The target was a helix-turn-helix transcriptional regulator from Actinomycetota.

Target sequence: MPTDSLGTAIRAARAAHGLSLQQVAERAGCSPGYVHKLEMDRVRTPSPRVLAGLAEALGLPYDQLMGAAGYEPLATAPTPPAMPGAIKRYSNAHIVKLLEEVQRELAAIRELLATTIRVQ

Starting nanobody, numbered sequentially along its chain: QVQLVESGGGLVQAGGSLRLSCAASGSISIILGMGWYRQAPGKQRDFLAVINSGGSTSYADSVKGRFTISRDNAKNTAYLQMNSLKVEDTAVYYCAALRRGYFGFQYWGQGTQVTVSS

Predicted structure:
Amino acid sequence: MPTDSLGTAIRAARAAHGLSLQQVAERAGCSPGYVHKLEMDRVRTPSPRVLAGLAEALGLPYDQLMGAAGYEPLATAPTPPAMPGAIKRYSNAHIVKLLEEVQRELAAIRELLATTIRVQ
Amino acid sequence: QVQLVESGGGLVQAGGSLRLSCAASGSISIILGMGWYRQAPGKQRDFLAVINSGGSTSYADSVKGRFTISRDNAKNTAYLQMNSLKVEDTAVYYCAALRRGYFGFQYWGQGTQVTVSS
């Protein structure tokens, strides 16, 4: 099957979601002019950070946006060297605990909404 | 699993008009949007327009003002109204459907020939 250019895929996804250039740009952390240039294939080296934001905003696979932009697949990228004294951000166990807490809060919100709908 | 069937192609004189239709069938609920492409001999496939179920559209600059995409949700059909046709609009026109969560258009029709004579 034919492969769309990066710009065409972004433009089609944005229109299909009913989003304006401003709305997508706000979610991706860039200007609407930058999104427009991306959609016209006028950005030679699209910012990976903006592509990540677009992938999230438009529900698109990040790795495919990066590939369409000409970046190497992440699996073939060189492993960064270990940095002495690097600050640890989050362990897997810590992340799991945070996710469990978020899940618990969402369940409580769902229960409150269900009770409110029934009473009203 | 979505099937797309184009119709309405043919021969038309420059300055004329033509309306293409694309009927979608199968798993309609997975379609986020429907669009049109064209491909002239020896050229890459060109995006023309896309429309979602709510009527939101986007057009390629090359056809803006001359082509109009629309859809009939009850018939699961998209239309491409092509006005002020030029010889350079001669191509095979393809209907395509965008699936939510996927990069690019995932489903394609067989194509319909449009020939614009001078």
């Amino acid at each position: 099957m034919p492969t769309d250019s990066l710009g065409t895929a972004i433009r089609a996804a944005r229109a299909a979601h009913g989003l304006s250039l401003q709305q997508v740009a706000e979610r991706a952390g860039c200007s609407p002019g930058y999104v427009h240039k991306l959609e016209m294939d006028r950005v030679r080296t699209p910012s990976p950070r903006v592509l990540a934001g677009l992938a999230e905003a438009l529900g698109l696979p990040y790795d495919q946006l990066m590939g369409a932009a000409g970046y190497e697949p992440l699996a073939t990228a060189p492993t960064p060297p270990a940095m002495p004294g690097a600050i640890k951000r989050y362990s897997n166990a810590h992340i799991v605990k945070l996710l469990e807490e978020v899940q618990r809060e969402l369940a409580a919100i769902r229960e409150l909404l269900a009770t409110t709908i029934r009473v009203q | 699993q979505v099937q797309l069937v184009e119709s309405g192609g043919g021969l038309v004189q420059a300055g004329g008009s033509l309306r293409l239709s694309c009927a979608a069938s199968g798993s309609i609920s997975i379609i986020l949007g429907m669009g049109w492409y064209r491909q002239a001999p020896g050229k890459q496939r060109d995006f023309l327009a896309v429309i979602n179920s709510g009527g939101s559209t986007s057009y390629a600059d090359s056809v803006k003002g001359r082509f109009t995409i629309s859809r009939d949700n009850a018939k699961n059909t998209a239309y491409l109204q092509m006005n002020s046709l030029k010889v350079e609009d001669t191509a095979v026109y393809y209907c395509a459907a965008l699936r939510r969560g996927y990069f690019g258009f995932q489903y394609w029709g067989q194509g319909t020939q449009v020939t614009v004579s001078s």

All structures and outcomes described here come from computational predictions of the binding interface and were not measured.

The first design changed serine 58 to arginine in the nanobody's CDR2 and was predicted to bind far more weakly than the starting sequence, which served as the reference. Ser58 had rested against the target's Arg11, whereas the variant could not be placed on the target with confidence. A second positive charge beside Arg11 may have been repelled.

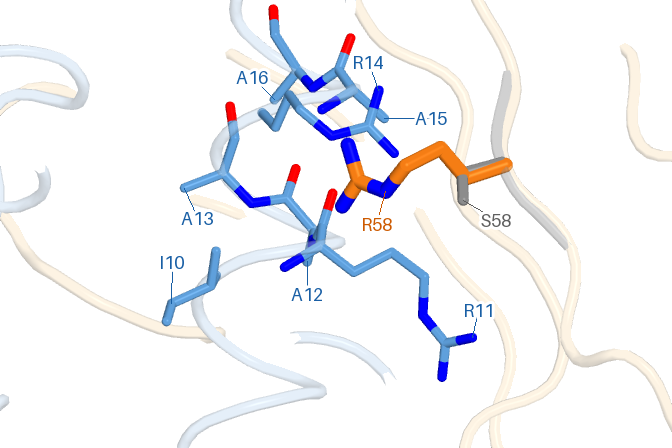
Serine 58 to arginine, overlaid on the reference pose near target Arg11 and Ala15, with the old side chain gray, the new one orange and target residues blue. Only one of the repeated predictions is pictured each time, with dashes for its possible hydrogen bonds; the text follows the consensus of the predictions, so the two can differ.

Changing phenylalanine 105 to leucine in CDR3 made a much poorer predicted binder. Phe105 had packed against the target's helical Ala12, and its backbone had hydrogen-bonded to target Asp4. No dependable complex emerged with leucine. Since both side chains are hydrophobic, the ring's size or flat shape probably mattered.

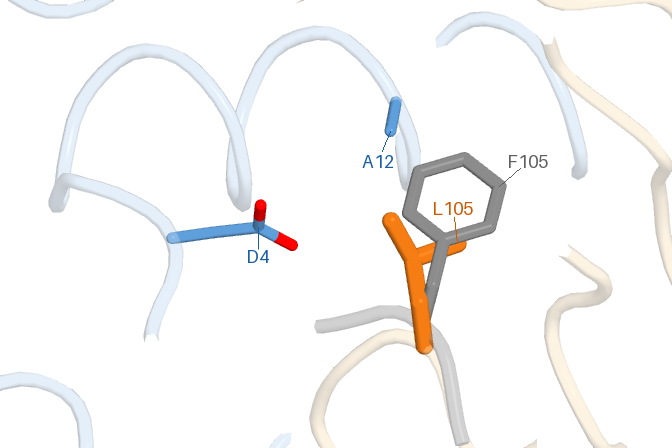
Phenylalanine 105 to leucine, overlaid on the reference pose with target Asp4 and Ala12.

With asparagine 52 changed to glutamine in CDR2, the nanobody was predicted to bind much more weakly. Asn52 had hydrogen-bonded to the target backbone at Ala15 and Ala16 and packed against Ala16. The variant's position was uncertain. Glutamine carries the same amide one carbon farther out, which may have spoiled its alignment with a backbone that has little freedom to adjust.

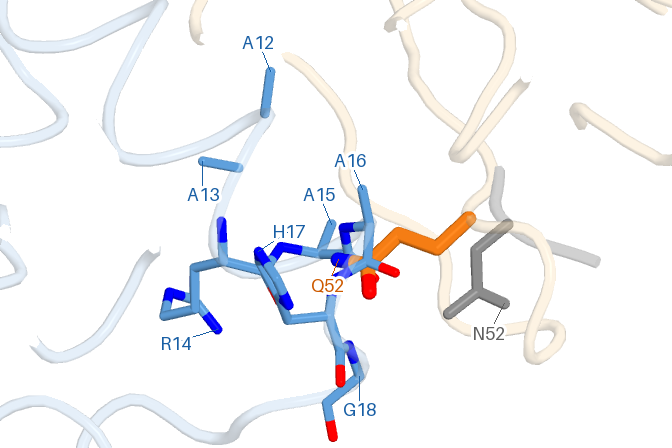
Asparagine 52 to glutamine, overlaid on the reference pose near target Ala15, Ala16 and His17.

Two CDR3 mutations, phenylalanine 103 to threonine and phenylalanine 105 to tyrosine, together gave a far poorer predicted binder. Phe103 had lain against a largely nonpolar patch formed by the target's Ala9, Gln64, Leu65 and Ala68, with Phe105 on Ala12. The new contacts could not be established. Threonine offers much less hydrophobic surface and tyrosine adds a hydroxyl, so either could have been responsible.

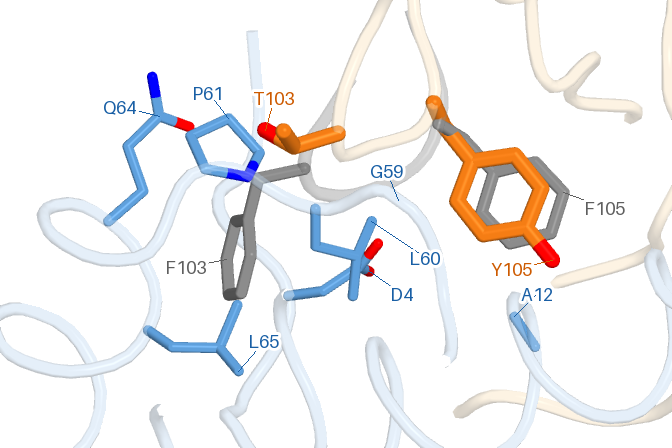
Phenylalanine 103 to threonine and phenylalanine 105 to tyrosine, overlaid on the reference pose near target Asp4, Ala12, Gln64 and Leu65.

The design with serine 58 changed to tyrosine was predicted to bind more weakly. Serine's contact with target Arg11 gave way to a model too uncertain to interpret. An aromatic ring can stack against arginine, so the chemistry offered no obvious reason for the loss.

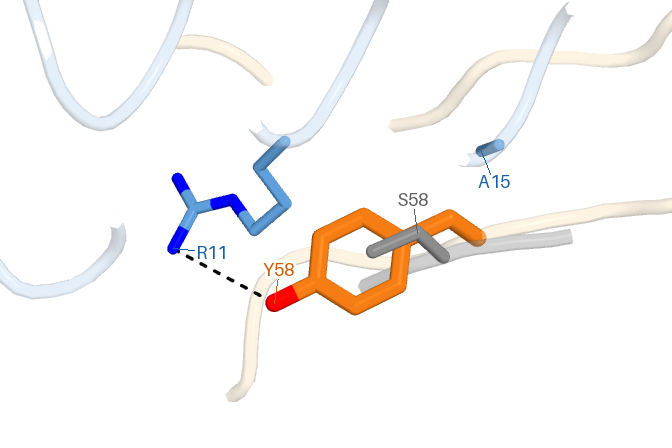
Serine 58 to tyrosine, with target Arg11 and Ala15.

Mutating phenylalanine 103 to asparagine, with no other change, produced a much poorer predicted binder. Where the ring had covered target Ala9, Gln64, Leu65 and Ala68, no reliable arrangement was found for the amide. A small polar group was probably a poor partner for this patch, because burying it means giving up hydrogen bonds to water.

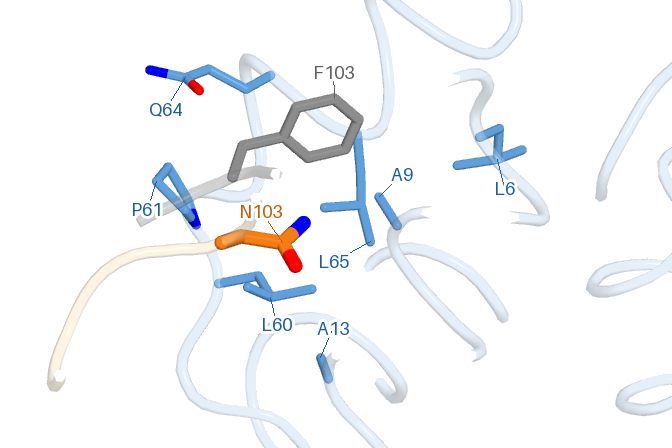
Phenylalanine 103 to asparagine, overlaid on the reference pose near target Ala9, Gln64 and Leu65.

The next design combined serine 56 to leucine with serine 58 to glutamine, both in CDR2, and was predicted to bind far more weakly. Ser56 had hydrogen-bonded to the backbone of target Ala15, and Ser58 had touched target Arg11. The variant did not settle into a trustworthy pose. Leucine's side chain cannot form a hydrogen bond, but that cost could not be separated from the effect of glutamine.

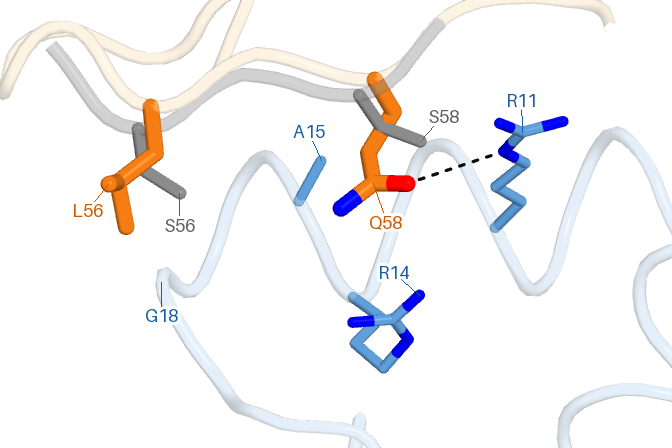
Serine 56 to leucine and serine 58 to glutamine, with target Arg11, Ala15 and Gly18.

Changing both phenylalanine 103 and phenylalanine 105 to tyrosine also yielded a far poorer predicted binder. The original rings had packed on the target's Leu65 patch and on its Ala12, respectively, and the new ones could not be located reliably. As each gained only a hydroxyl, at least one site seemed to lack room or a partner for it. Tyr105 had now appeared in two much poorer designs, though never alone.

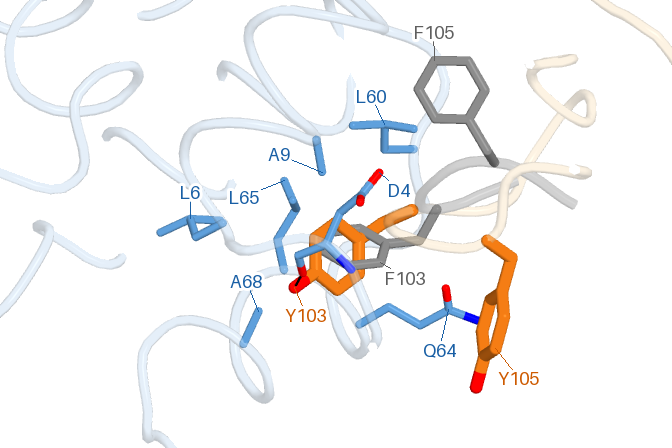
Phenylalanines 103 and 105 to tyrosine, with target Asp4, Ala9, Gln64, Leu65 and Ala68.

With phenylalanine 103 changed to leucine, the nanobody was predicted to bind more tightly. Leu103 kept the packing on target Ala9, Gln64 and Leu65, gave up Ala68, and gained a backbone hydrogen bond with Gln64. Unlike asparagine, leucine preserved the hydrophobic character, and its smaller size may have let the loop sit close enough to form that bond. This design became the reference.

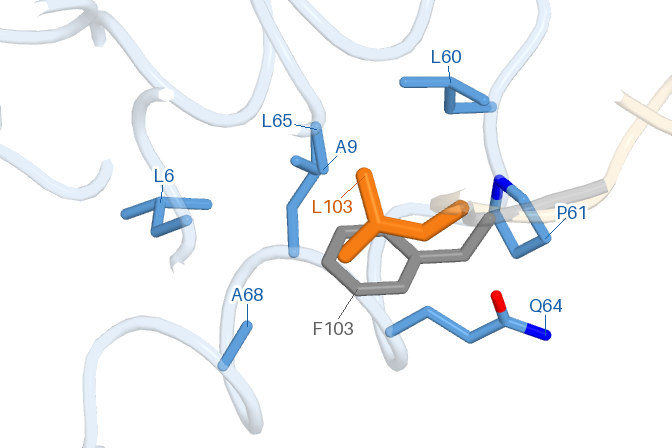
Phenylalanine 103 to leucine, with target Ala9, Gln64, Leu65 and Ala68.

On this background, leucine 32 to tyrosine in CDR1 and leucine 98 to tryptophan in CDR3 made a much poorer predicted binder. Leu32 had packed on target Ala16 and His17, and Leu98 on target Ala12. The model left the variant's placement in doubt. Alanines allow a partner to approach a helix closely, so extra bulk may have crowded this surface, although the pair did not reveal which ring was at fault.

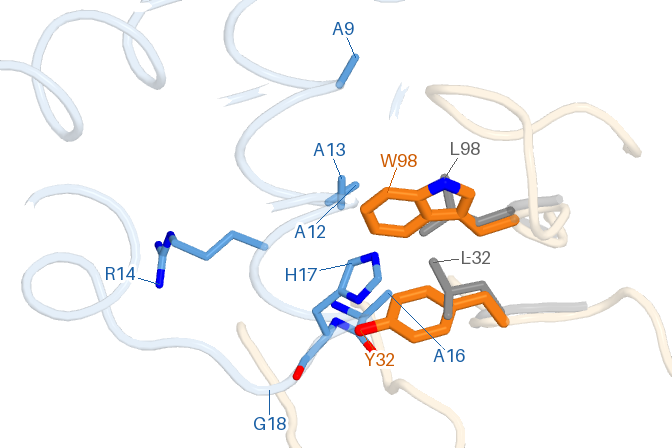
Leucine 32 to tyrosine and leucine 98 to tryptophan, overlaid on the reference pose near target Ala12, Ala16 and His17.

A design carrying leucine 98 to arginine and phenylalanine 105 to proline was predicted to bind far more weakly. In the reference, both residues packed on target Ala12, and Phe105 no longer made its backbone hydrogen bond to Asp4. No convincing complex was obtained for the variant. Arginine brought a charge to a nonpolar contact, while proline removed the ring and restricted the loop's backbone, and either could have been costly.

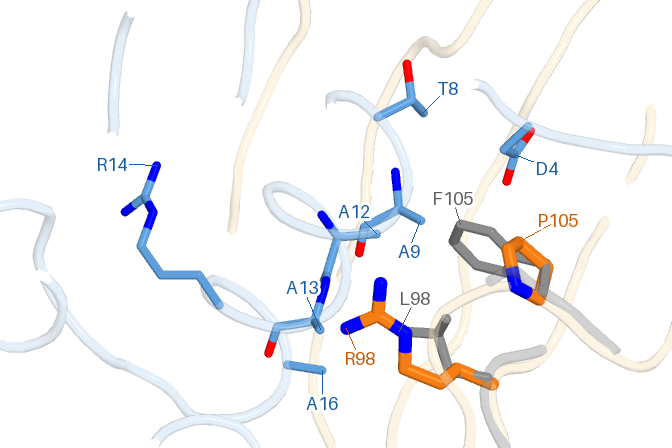
Leucine 98 to arginine and phenylalanine 105 to proline, overlaid on the reference pose near target Ala9, Ala12 and Ala13.

Pairing leucine 98 to phenylalanine with phenylalanine 105 to alanine gave a far poorer predicted binder as well. The shared packing on target Ala12 was replaced by an uncertain pose. Both positions stayed nonpolar, which suggested that the placement of hydrophobic bulk mattered: a ring at 98 did not make up for removing the one at 105.

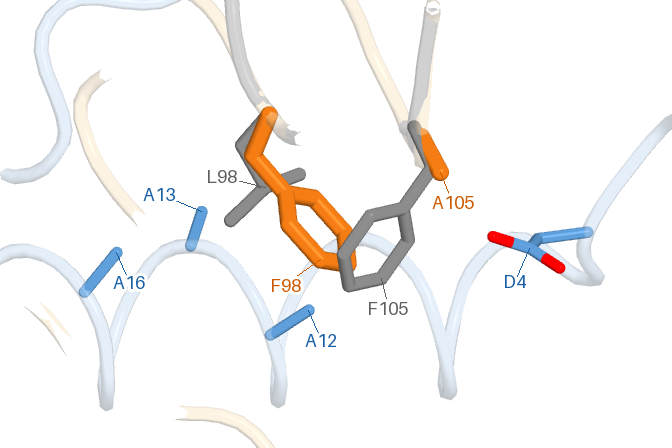
Leucine 98 to phenylalanine and phenylalanine 105 to alanine, overlaid on the reference pose near target Ala12 and Ala16.

Phenylalanine 105 to leucine, now tested in the Leu103 reference, was again predicted to bind much more weakly. Phe105 had covered target Ala12, and the leucine variant once more lacked a well-defined pose. The same result on two backgrounds strengthened the case for the ring, and showed that a swap favored at 103 did not transfer to 105.

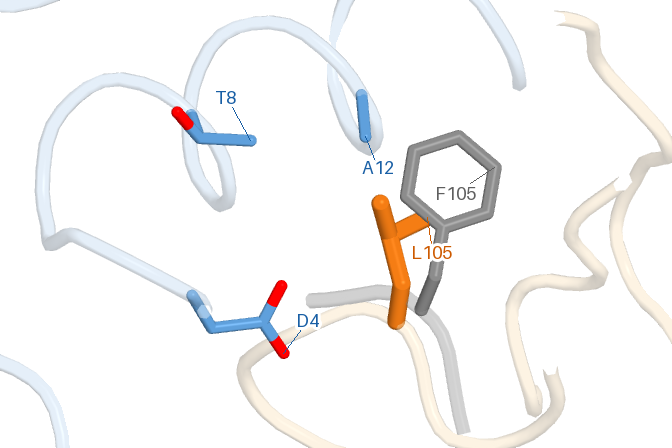
Phenylalanine 105 to leucine, with target Asp4, Thr8 and Ala12.

Changing valine 50 to isoleucine and serine 58 to leucine in CDR2 left predicted binding essentially unchanged. Val50 had only grazed target Ala12 and Ala15, and in this reference Ser58 made only marginal contact with target Arg11 and Ala15. Ile50 packed on Ala12, while Leu58 packed on Arg11 and Ala15. There was evidently room for larger nonpolar groups, but the added packing brought no clear gain, and neither mutation was kept.

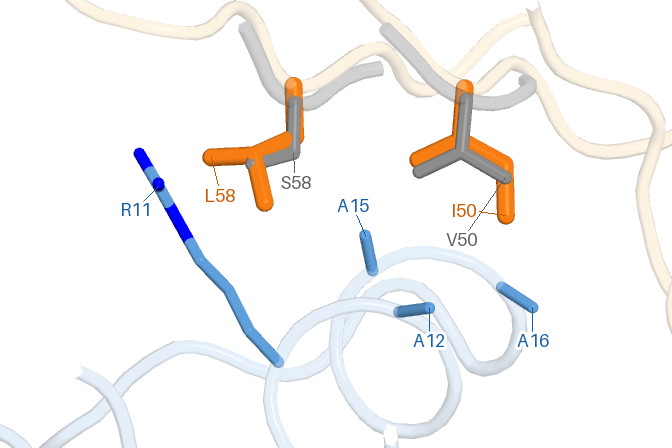
Valine 50 to isoleucine and serine 58 to leucine, with target Arg11, Ala12, Ala15 and Ala16.

The combination of leucine 32 to isoleucine and phenylalanine 105 to leucine was a much poorer predicted binder. The original residues had packed on target Ala16 and His17 and on target Ala12, respectively, but the variant's contacts were unresolved. Because Leu105 alone had already caused a large loss, this said little about isoleucine at 32.

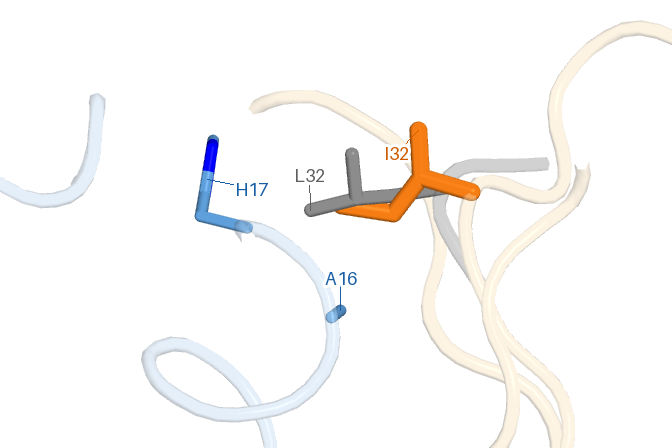
Leucine 32 to isoleucine, with target Ala16 and His17.

With leucine 32 changed to tyrosine and serine 56 to asparagine, the nanobody was predicted to bind more tightly. Tyr32 retained leucine's contacts with target Ala16 and His17, perhaps offering the histidine a broader face. Ser56 had been only at the fringe of target Ala15 and Gly18, whereas the longer Asn56 packed on Gly18 in the loop after the helix. Neither mutation could be credited alone, but the tolerance of Tyr32 here pointed to Trp98 as the likelier problem in the earlier pair. Both mutations joined Leu103 in the new reference.

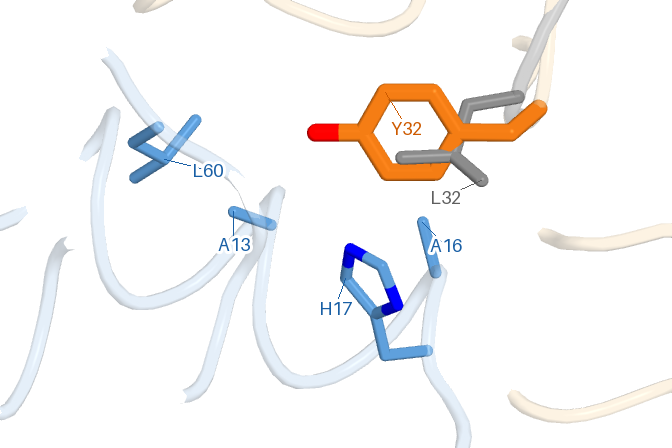
Leucine 32 to tyrosine, with target Ala13, Ala16, His17 and Leu60.

Mutating serine 58 to tryptophan gave a better predicted binder. Serine had hardly reached target Arg11 and Ala15, but Trp58 packed along the target helix on Thr8, Arg11 and Ala12, while the nanobody's framework Phe47 lost its own contact with Arg11. The broad indole probably suited both the long arginine side chain and the small residues near it. Aromatic character alone did not explain this, since tyrosine had been poorer here, albeit on the starting background. Trp58 was carried forward.

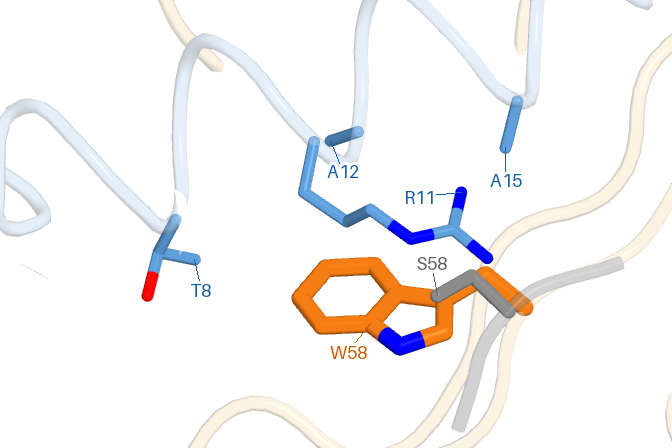
Serine 58 to tryptophan, with target Thr8, Arg11, Ala12 and Ala15.

That design was the best overall, combining Tyr32, Asn56, Trp58 and Leu103. It had a confidently modelled interface and was predicted to bind far more tightly than the starting nanobody.

Final sequence: QVQLVESGGGLVQAGGSLRLSCAASGSISIIYGMGWYRQAPGKQRDFLAVINSGGNTWYADSVKGRFTISRDNAKNTAYLQMNSLKVEDTAVYYCAALRRGYLGFQYWGQGTQVTVSS

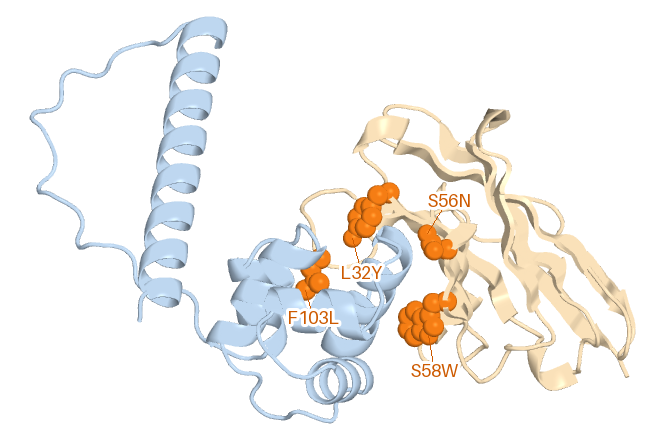
The whole final complex, with the target pale blue, the nanobody pale orange and the side chains that differ from the start as orange spheres.

The predictions favored a binder that closely covered the target's alanine-rich helix from Thr8 to His17. Nanobody Val50, Trp58, Leu98 and Phe105 all met target Ala12. Phenylalanine was preferred at 105, and leucine remained the safest choice at 98, although that position was never varied alone. Position 103 favored a medium-sized hydrophobic residue against target Ala9, Gln64 and Leu65, and position 58 favored tryptophan across target Thr8, Arg11 and Ala12.

Near the end of the helix, the models favored the short amide of nanobody Asn52, hydrogen-bonded to the backbone of target Ala16, with Tyr32 and Asn56 supported as a pair against target Ala16, His17 and Gly18. The unaltered framework held the target's N-terminal region, with Tyr37 hydrogen-bonded to Asp4, Arg45 on Pro2, Phe47 on Thr8 and Trp108 on Met1. The predictions argued against arginine at 58, a longer amide at 52, a small polar residue at 103 and loss of the ring at 105, and more tentatively against extra bulk or charge at 98.